The binder covered one face of a helix, and the start of the loop after it, on bacterial large ribosomal subunit protein uL29. Phenylalanines lay at the middle of this surface, flanked by arginines, glutamines and smaller side chains.

Target sequence: MKAKELRELDNAALNEKLAEARQELFNLRFQHATAQLENTQRLSDVKKDIAKILTVQREKELGA

The starting design was an 89-residue minibinder: PSLEEKLDSMIDRLERYAKRVAKKKGAKKLREFIKDLKELKIDAKLFLADYKDSPSLEKSRKRAVKRLDKLIEAVKEKEKKKKKKKSNQ

Folding the sequences together gives this model.
């Protein structure tokens, strides 16, 4: 998901996206721990999405 | 199923898997598994913190983190024992 699209969301929608992404990360790490995860690229992708969401949230908190 | 039920079920499955790994794998595999468990604990803390308005999820989060802590310590003890046996040979 692109940062431009995230900046259009309000704080409540950003929190929902963050919660969803963090739940997905937990699910993927569980699959990795139990040797069920074949494609670790998804772990990297979800981590990048979380970083983008946190960046946009910080921008809004600072009034940028 | 509710998020609380999913979390409990995942921890149950993780505990059963850990018993198999502890019996069948050597110290190296157990150290890798311990690393994964520590990462899961961090992720559980972060992802569940996003649901701060749910008292039942807060209870489930605390229970899940406590269960993961106990599991990490149990696997560490088994890893230590396998390492000790290897060094005695």
């Amino acid at each position: 998901m692109k940062a431009k699209e995230l900046r259009e969301l309000d704080n409540a929608a950003l929190n929902e996206k963050l919660a969803e992404a963090r739940q997905e990360l937990f699910n993927l790490r569980f699959q990795h721990a139990t040797a069920q995860l074949e494609n670790t690229q998804r772990l990297s992708d979800v981590k990048k999405d979380i970083a983008k969401i946190l960046t946009v949230q910080r921008e809004k908190e600072l009034g940028a | 199923p509710s998020l609380e039920e999913k979390l409990d079920s995942m921890i149950d499955r993780l505990e059963r898997y850990a018993k198999r790994v502890a019996k069948k794998k050597g110290a190296k595999k157990l150290r890798e598994f311990i690393k994964d468990l520590k990462e899961l604990k961090i992720d559980a803390k972060l992802f569940l913190a996003d649901y701060k308005d749910s008292p039942s999820l807060e209870k489930s989060r605390k229970r899940a983190v406590k269960r993961l802590d106990k599991l990490i310590e149990a696997v560490k003890e088994k890893e230590k024992k396998k390492k000790k046996k290897k060094s005695n040979q």

Its first helix lay against target Phe26, Phe30 and Thr34, while its second ran along the target from Ala19 to Ala33. All structures and binding effects described here were computed, and none has been tested experimentally. Each trial was made on the best design up to that point, called the working design.

## Trial 1: position 17

Binder Tyr17, which touched target Thr34 from the first helix, was mutated to Phe. Predicted affinity was about the same, and the starting design remained the working design. Phe17 still met Thr34, suggesting that the ring supplied this contact and the hydroxyl added little.

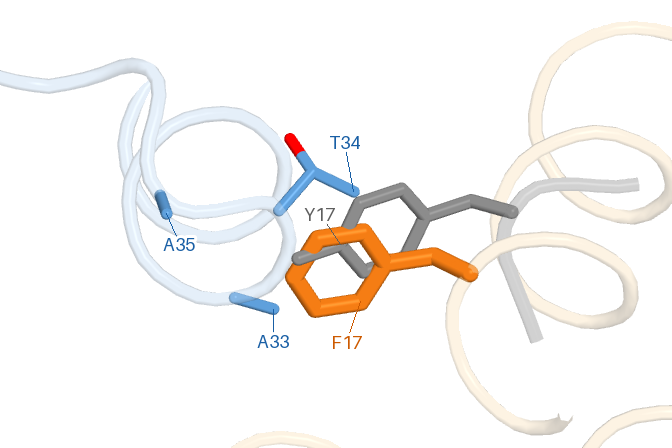
Tyr17 to Phe, with the old side chain in gray, the new one in orange, and target Ala33, Thr34 and Ala35 in blue. Only one of the repeated predictions is pictured each time, with dashes for its possible hydrogen bonds; the description keeps to bonds found in a majority of the models.

## Trial 2: positions 36, 44 and 50

Three binder mutations came together: Asp36 to Asn, Ala44 to Leu and Asp50 to Pro. In the second helix, Asp36 had hydrogen-bonded to target His32 and touched Ala33, and Ala44 had met Phe26. Asp50, in a loop, had rested against target Ala19.

The result was a predicted gain, and all three entered the working design. Asn36 kept the Ala33 contact without the hydrogen bond, Leu44 lay against Phe26, and Pro50 had no lasting target contact. Binder Phe33 also lost touch with target Ala33. The larger leucine may have filled the space beside Phe26 better, but no single mutation could be credited.

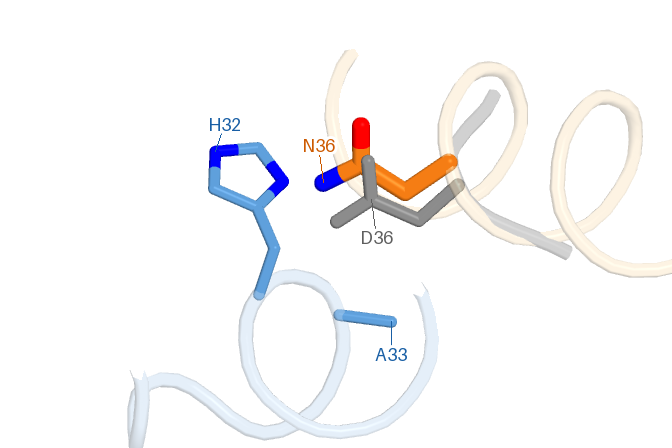
Asp36 to Asn, beside target His32 and Ala33.

## Trial 3: position 44

Leu44 to Thr altered the newly placed binder residue next to target Phe26. This variant was expected to be a much weaker binder, so Leu44 stayed. The binder could no longer be placed reliably on the target. Since the smaller alanine had allowed a complex, threonine's polar hydroxyl or its poor fit to a helix seemed a likelier cause than size alone.

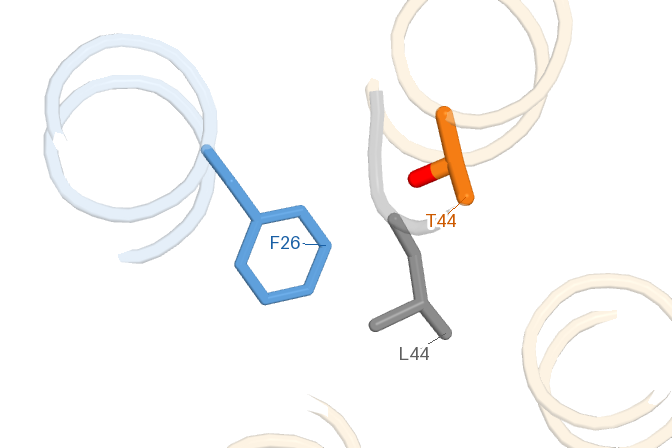
Leu44 to Thr, next to target Phe26.

## Trial 4: position 13

In the binder's first helix, Arg13 leaned on target Phe30 and was mutated to Tyr. Predicted affinity was higher, and Tyr13 was carried forward. It kept the Phe30 contact and also reached target Thr34 and Gln36. A broad aromatic ring probably covered this end of the site better than a flexible, charged chain.

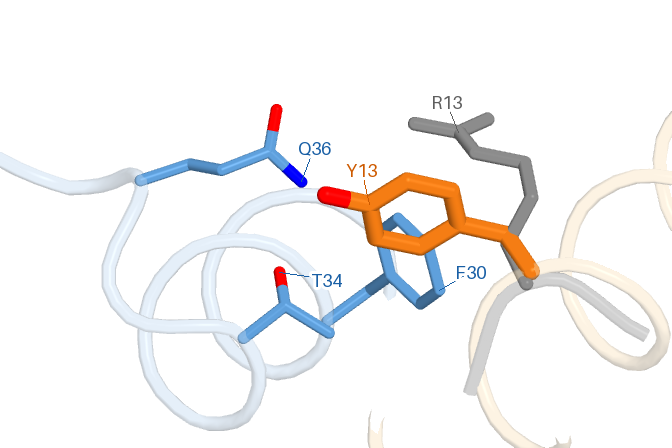
Arg13 to Tyr, with target Phe30, Thr34 and Gln36.

## Trial 5: position 40

Leu40 to Arg replaced a second-helix residue nestled among target Phe26, Arg29 and Phe30. A large predicted loss followed, and the mutation was dropped. No dependable arrangement of the complex emerged. Arginine would have brought a positive charge into a largely nonpolar spot beside Arg29, a plausible reason for the loss.

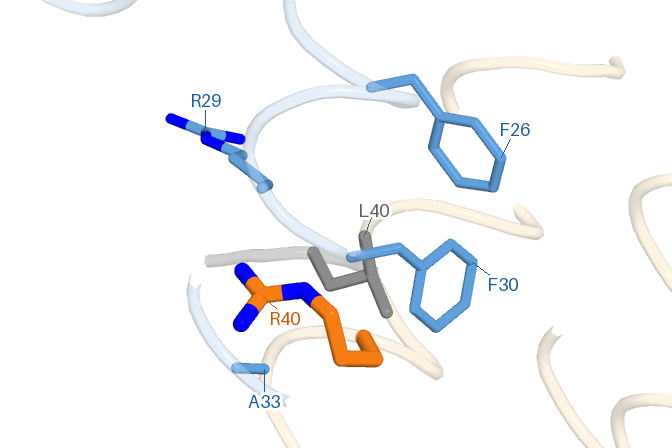
Leu40 to Arg, among target Phe26, Arg29, Phe30 and Ala33.

## Trial 6: positions 14, 40 and 47

This trial combined Leu14 to Ala, Leu40 to Asn and Phe47 to Leu. Binder Leu14, in the first helix, had touched target Phe30 and Thr34. In the second, Leu40 had met target Phe26, Arg29 and Phe30, and Phe47 had covered Arg22, Gln23 and Phe26.

The combination was a far poorer predicted binder and was set aside. Its position on the target was too uncertain to assign contacts. Each mutation removed nonpolar surface, which probably mattered, although their shares could not be separated.

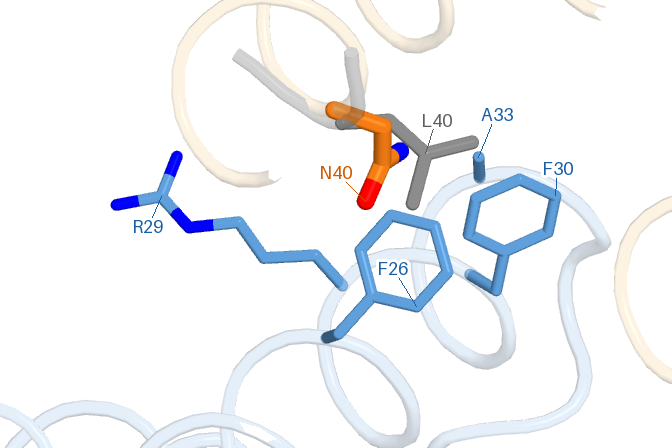
Leu40 to Asn, with target Phe26, Arg29, Phe30 and Ala33.

## Trial 7: position 47

Binder Phe47, lying across target Arg22, Gln23 and Phe26, was mutated to Tyr. Predicted affinity hardly moved, and the working design kept Phe47. Tyrosine preserved those contacts and added a hydrogen bond to Gln23. That bond may only have replaced ones that both groups would otherwise make with water.

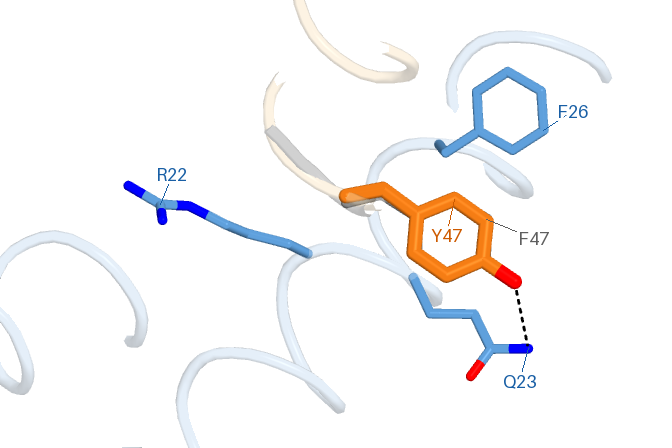
Phe47 to Tyr, against target Arg22, Gln23 and Phe26.

## Trial 8: positions 10, 46 and 47

The binder mutations were Met10 to Ile, Leu46 to Arg and Phe47 to Val. Met10 had reached target Phe26 and Phe30 from the first helix. From the second, Leu46 had touched target Arg22, and Phe47 had touched Arg22, Gln23 and Phe26.

Predicted affinity was much lower, and none was kept. Ile10 retained methionine's partners, while Arg46 brought its positive charge close to Arg22. Val47 still met Arg22 and Gln23, but both it and binder Leu7 lost contact with Phe26. Charge repulsion and thinner coverage of Phe26 could each have contributed.

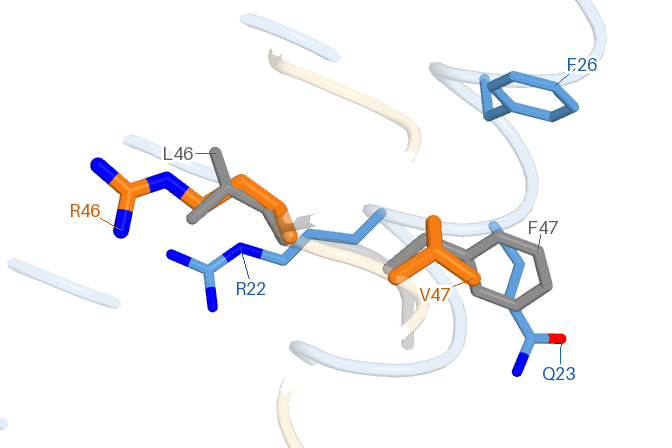
Phe47 to Val and Leu46 to Arg, near target Arg22, Gln23 and Phe26.

## Trial 9: position 47

Phe47 to Ile changed only the binder residue spanning target Arg22, Gln23 and Phe26. The predicted loss was large, so Phe47 remained. Ile47 touched the same residues, and the contacts alone did not explain the result. Isoleucine, which branches close to the backbone, may have fitted this surface less closely than a flat ring.

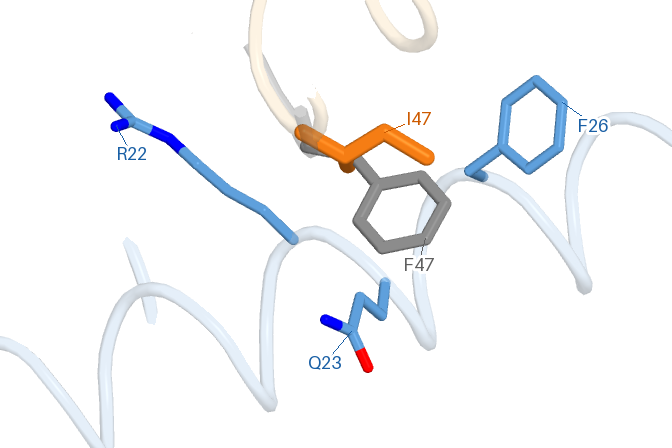
Phe47 to Ile, with target Arg22, Gln23 and Phe26.

## Trial 10: position 46

Binder Leu46, which rested on target Arg22, was mutated to Glu. The variant was expected to bind about as well as the working design, which stayed unchanged. Glu46 touched Arg22 without forming a salt bridge, and binder Tyr13 lost its contact with target Gln36. Position 46 apparently did not require a hydrophobic side chain.

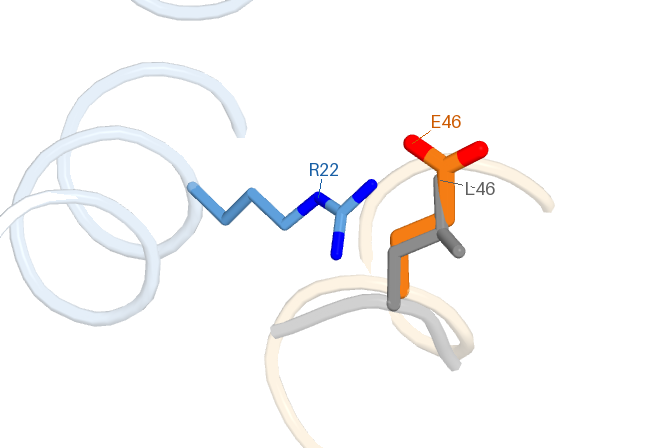
Leu46 to Glu, beside target Arg22.

## Trial 11: position 47

Phe47 to Leu was now made alone, replacing the binder's ring over target Arg22, Gln23 and Phe26. It gave a poorer predicted binder and was not adopted, though the drop was smaller than with isoleucine. Leu47 kept the same partners, and binder Phe33 regained contact with target Ala33. Leucine may have suited the helix better than isoleucine while still lacking the ring's broad face.

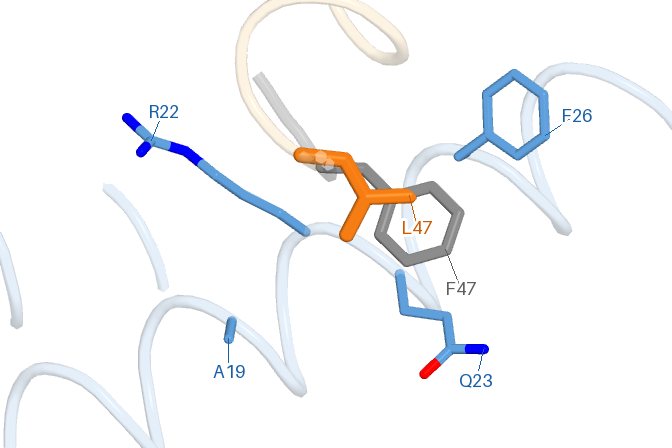
Phe47 to Leu, with target Ala19, Arg22, Gln23 and Phe26.

## Trial 12: position 14

Leu14 to Lys changed a first-helix residue in contact with target Phe30 and Thr34. Predicted affinity was far lower, and Leu14 was retained. The modeled complex was too uncertain to show where lysine sat. A likely explanation was the cost of shielding a charged group from water near Phe30.

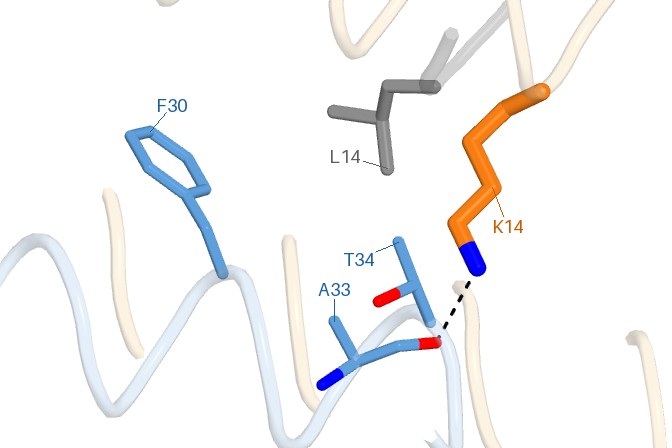
Leu14 to Lys, near target Phe30, Ala33 and Thr34.

## Trial 13: position 43

Asp43, in the binder's second helix, was mutated to Ser. It had touched target Leu25, Phe26 and Arg29 and formed a salt bridge with Arg29. The variant was expected to be a stronger binder and became the working design.

Ser43 touched Phe26 and hydrogen-bonded to Arg29. Binder Glu39 exchanged its own salt bridge with Arg29 for a hydrogen bond involving the backbone. Binder Tyr13 lost contact with target Gln36, as did binder Leu14 with target Phe30. These shifts did not clearly explain the predicted gain, but a small neutral residue may have been easier to bury beside Phe26 than a carboxylate.

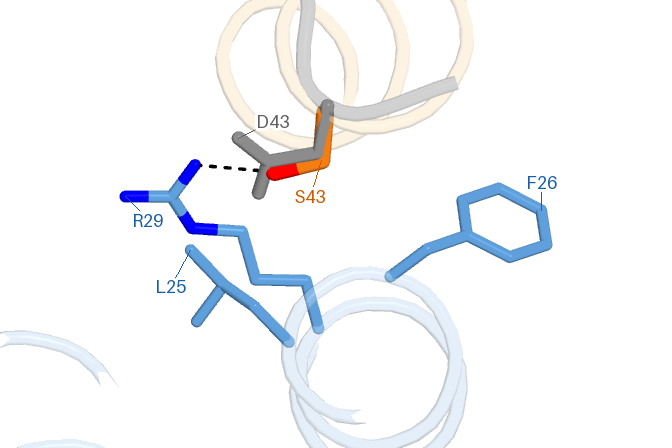
Asp43 to Ser, with target Leu25, Phe26 and Arg29.

## Trial 14: position 25

Lys25 to Tyr altered a binder loop residue that had no persistent contact with the target. There was no clear predicted gain or loss, and Lys25 stayed. Tyrosine did not engage the target either, as was consistent with a position outside the interface.

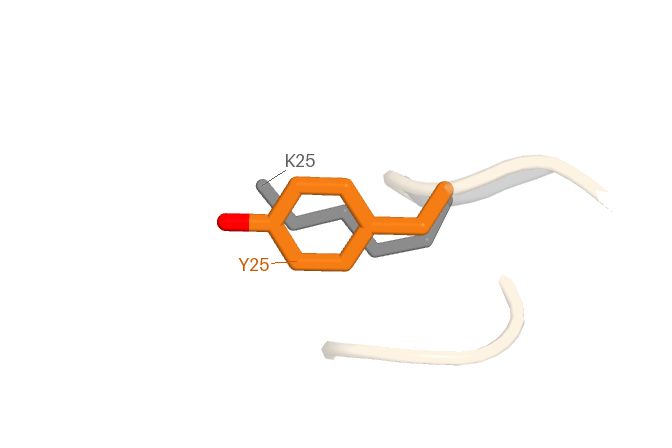
Lys25 to Tyr, with no target residue near enough to be drawn.

## Trial 15: positions 40, 44 and 46

Leu40 to Gln, Leu44 to Trp and Leu46 to Glu were combined in the binder's second helix. Leu40 had contacted target Phe26, Arg29 and Phe30, Leu44 had met Phe26, and Leu46 had met Arg22.

Together they produced a large predicted loss and were discarded. The binder had no well-defined placement on the target. Because Glu46 alone had changed little in an earlier working design, the likelier causes were polarity at position 40, bulk at position 44, or both.

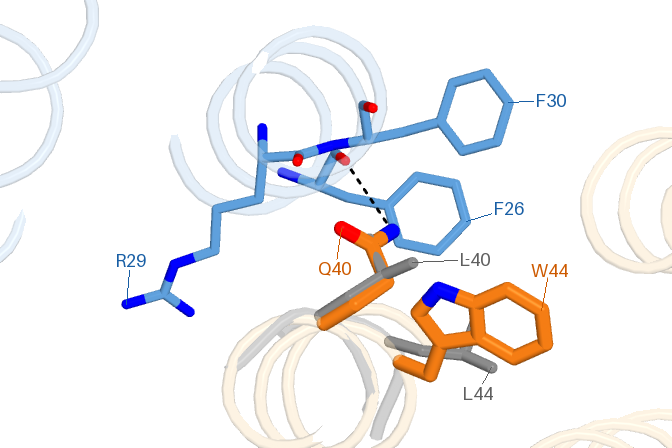
Leu40 to Gln and Leu44 to Trp, with target Phe26, Arg29 and Phe30.

## Trial 16: position 47

Binder Phe47, still against target Arg22, Gln23 and Phe26, was mutated to Gln. This made a much poorer predicted binder, and Phe47 was kept. Gln47 touched Gln23 and Phe26 but lost Arg22, while binder Leu14 regained contact with target Phe30. A flexible amide probably could not replace the ring, in keeping with tyrosine being the only tolerated substitute among those tried.

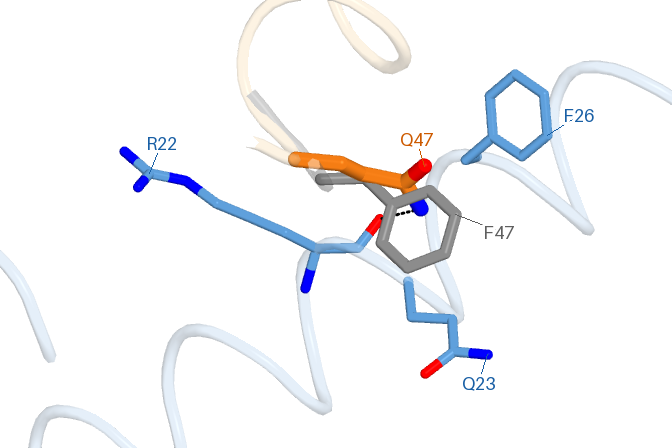
Phe47 to Gln, beside target Arg22, Gln23 and Phe26.

## The final design and the target's preferences

The best design overall was the one from trial 13: PSLEEKLDSMIDYLERYAKRVAKKKGAKKLREFIKNLKELKISLKLFLAPYKDSPSLEKSRKRAVKRLDKLIEAVKEKEKKKKKKKSNQ

It carried Arg13 to Tyr, Asp36 to Asn, Asp43 to Ser, Ala44 to Leu and Asp50 to Pro. Its predicted affinity was far higher than that of the starting design, and its interface was modeled with confidence.

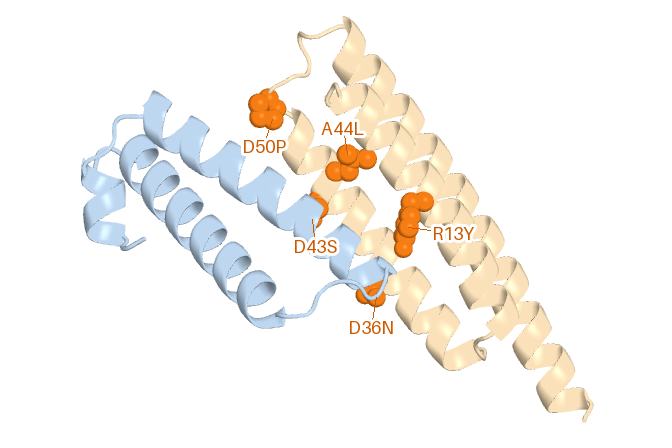
The whole final complex, with the target in pale blue, the binder in pale orange and the mutated side chains as orange spheres.

The predictions favored a nonpolar cover over the target's phenylalanines. Binder Leu7, Met10, Leu40, Leu44 and Phe47 surrounded Phe26, while Met10, Tyr13 and Leu40 covered Phe30. Position 47 did best with an aromatic ring, either Phe or Tyr, and position 13 with Tyr over Arg. Leucine was favored at 14 and 40, although Leu14 made no steady contact in the final model, and also at 44, where its advantage over alanine was never isolated. At 43, small neutral serine was preferred to aspartate despite the lost salt bridge to target Arg29. Phe at 17, Tyr at 25 and Glu at 46 made little difference.

The predictions argued against positive charge at binder positions 14 and 40, threonine at 44, and aliphatic or amide side chains at 47. Amides at 40, tryptophan at 44 and arginine at 46 were also suspect, though each appeared only alongside other mutations.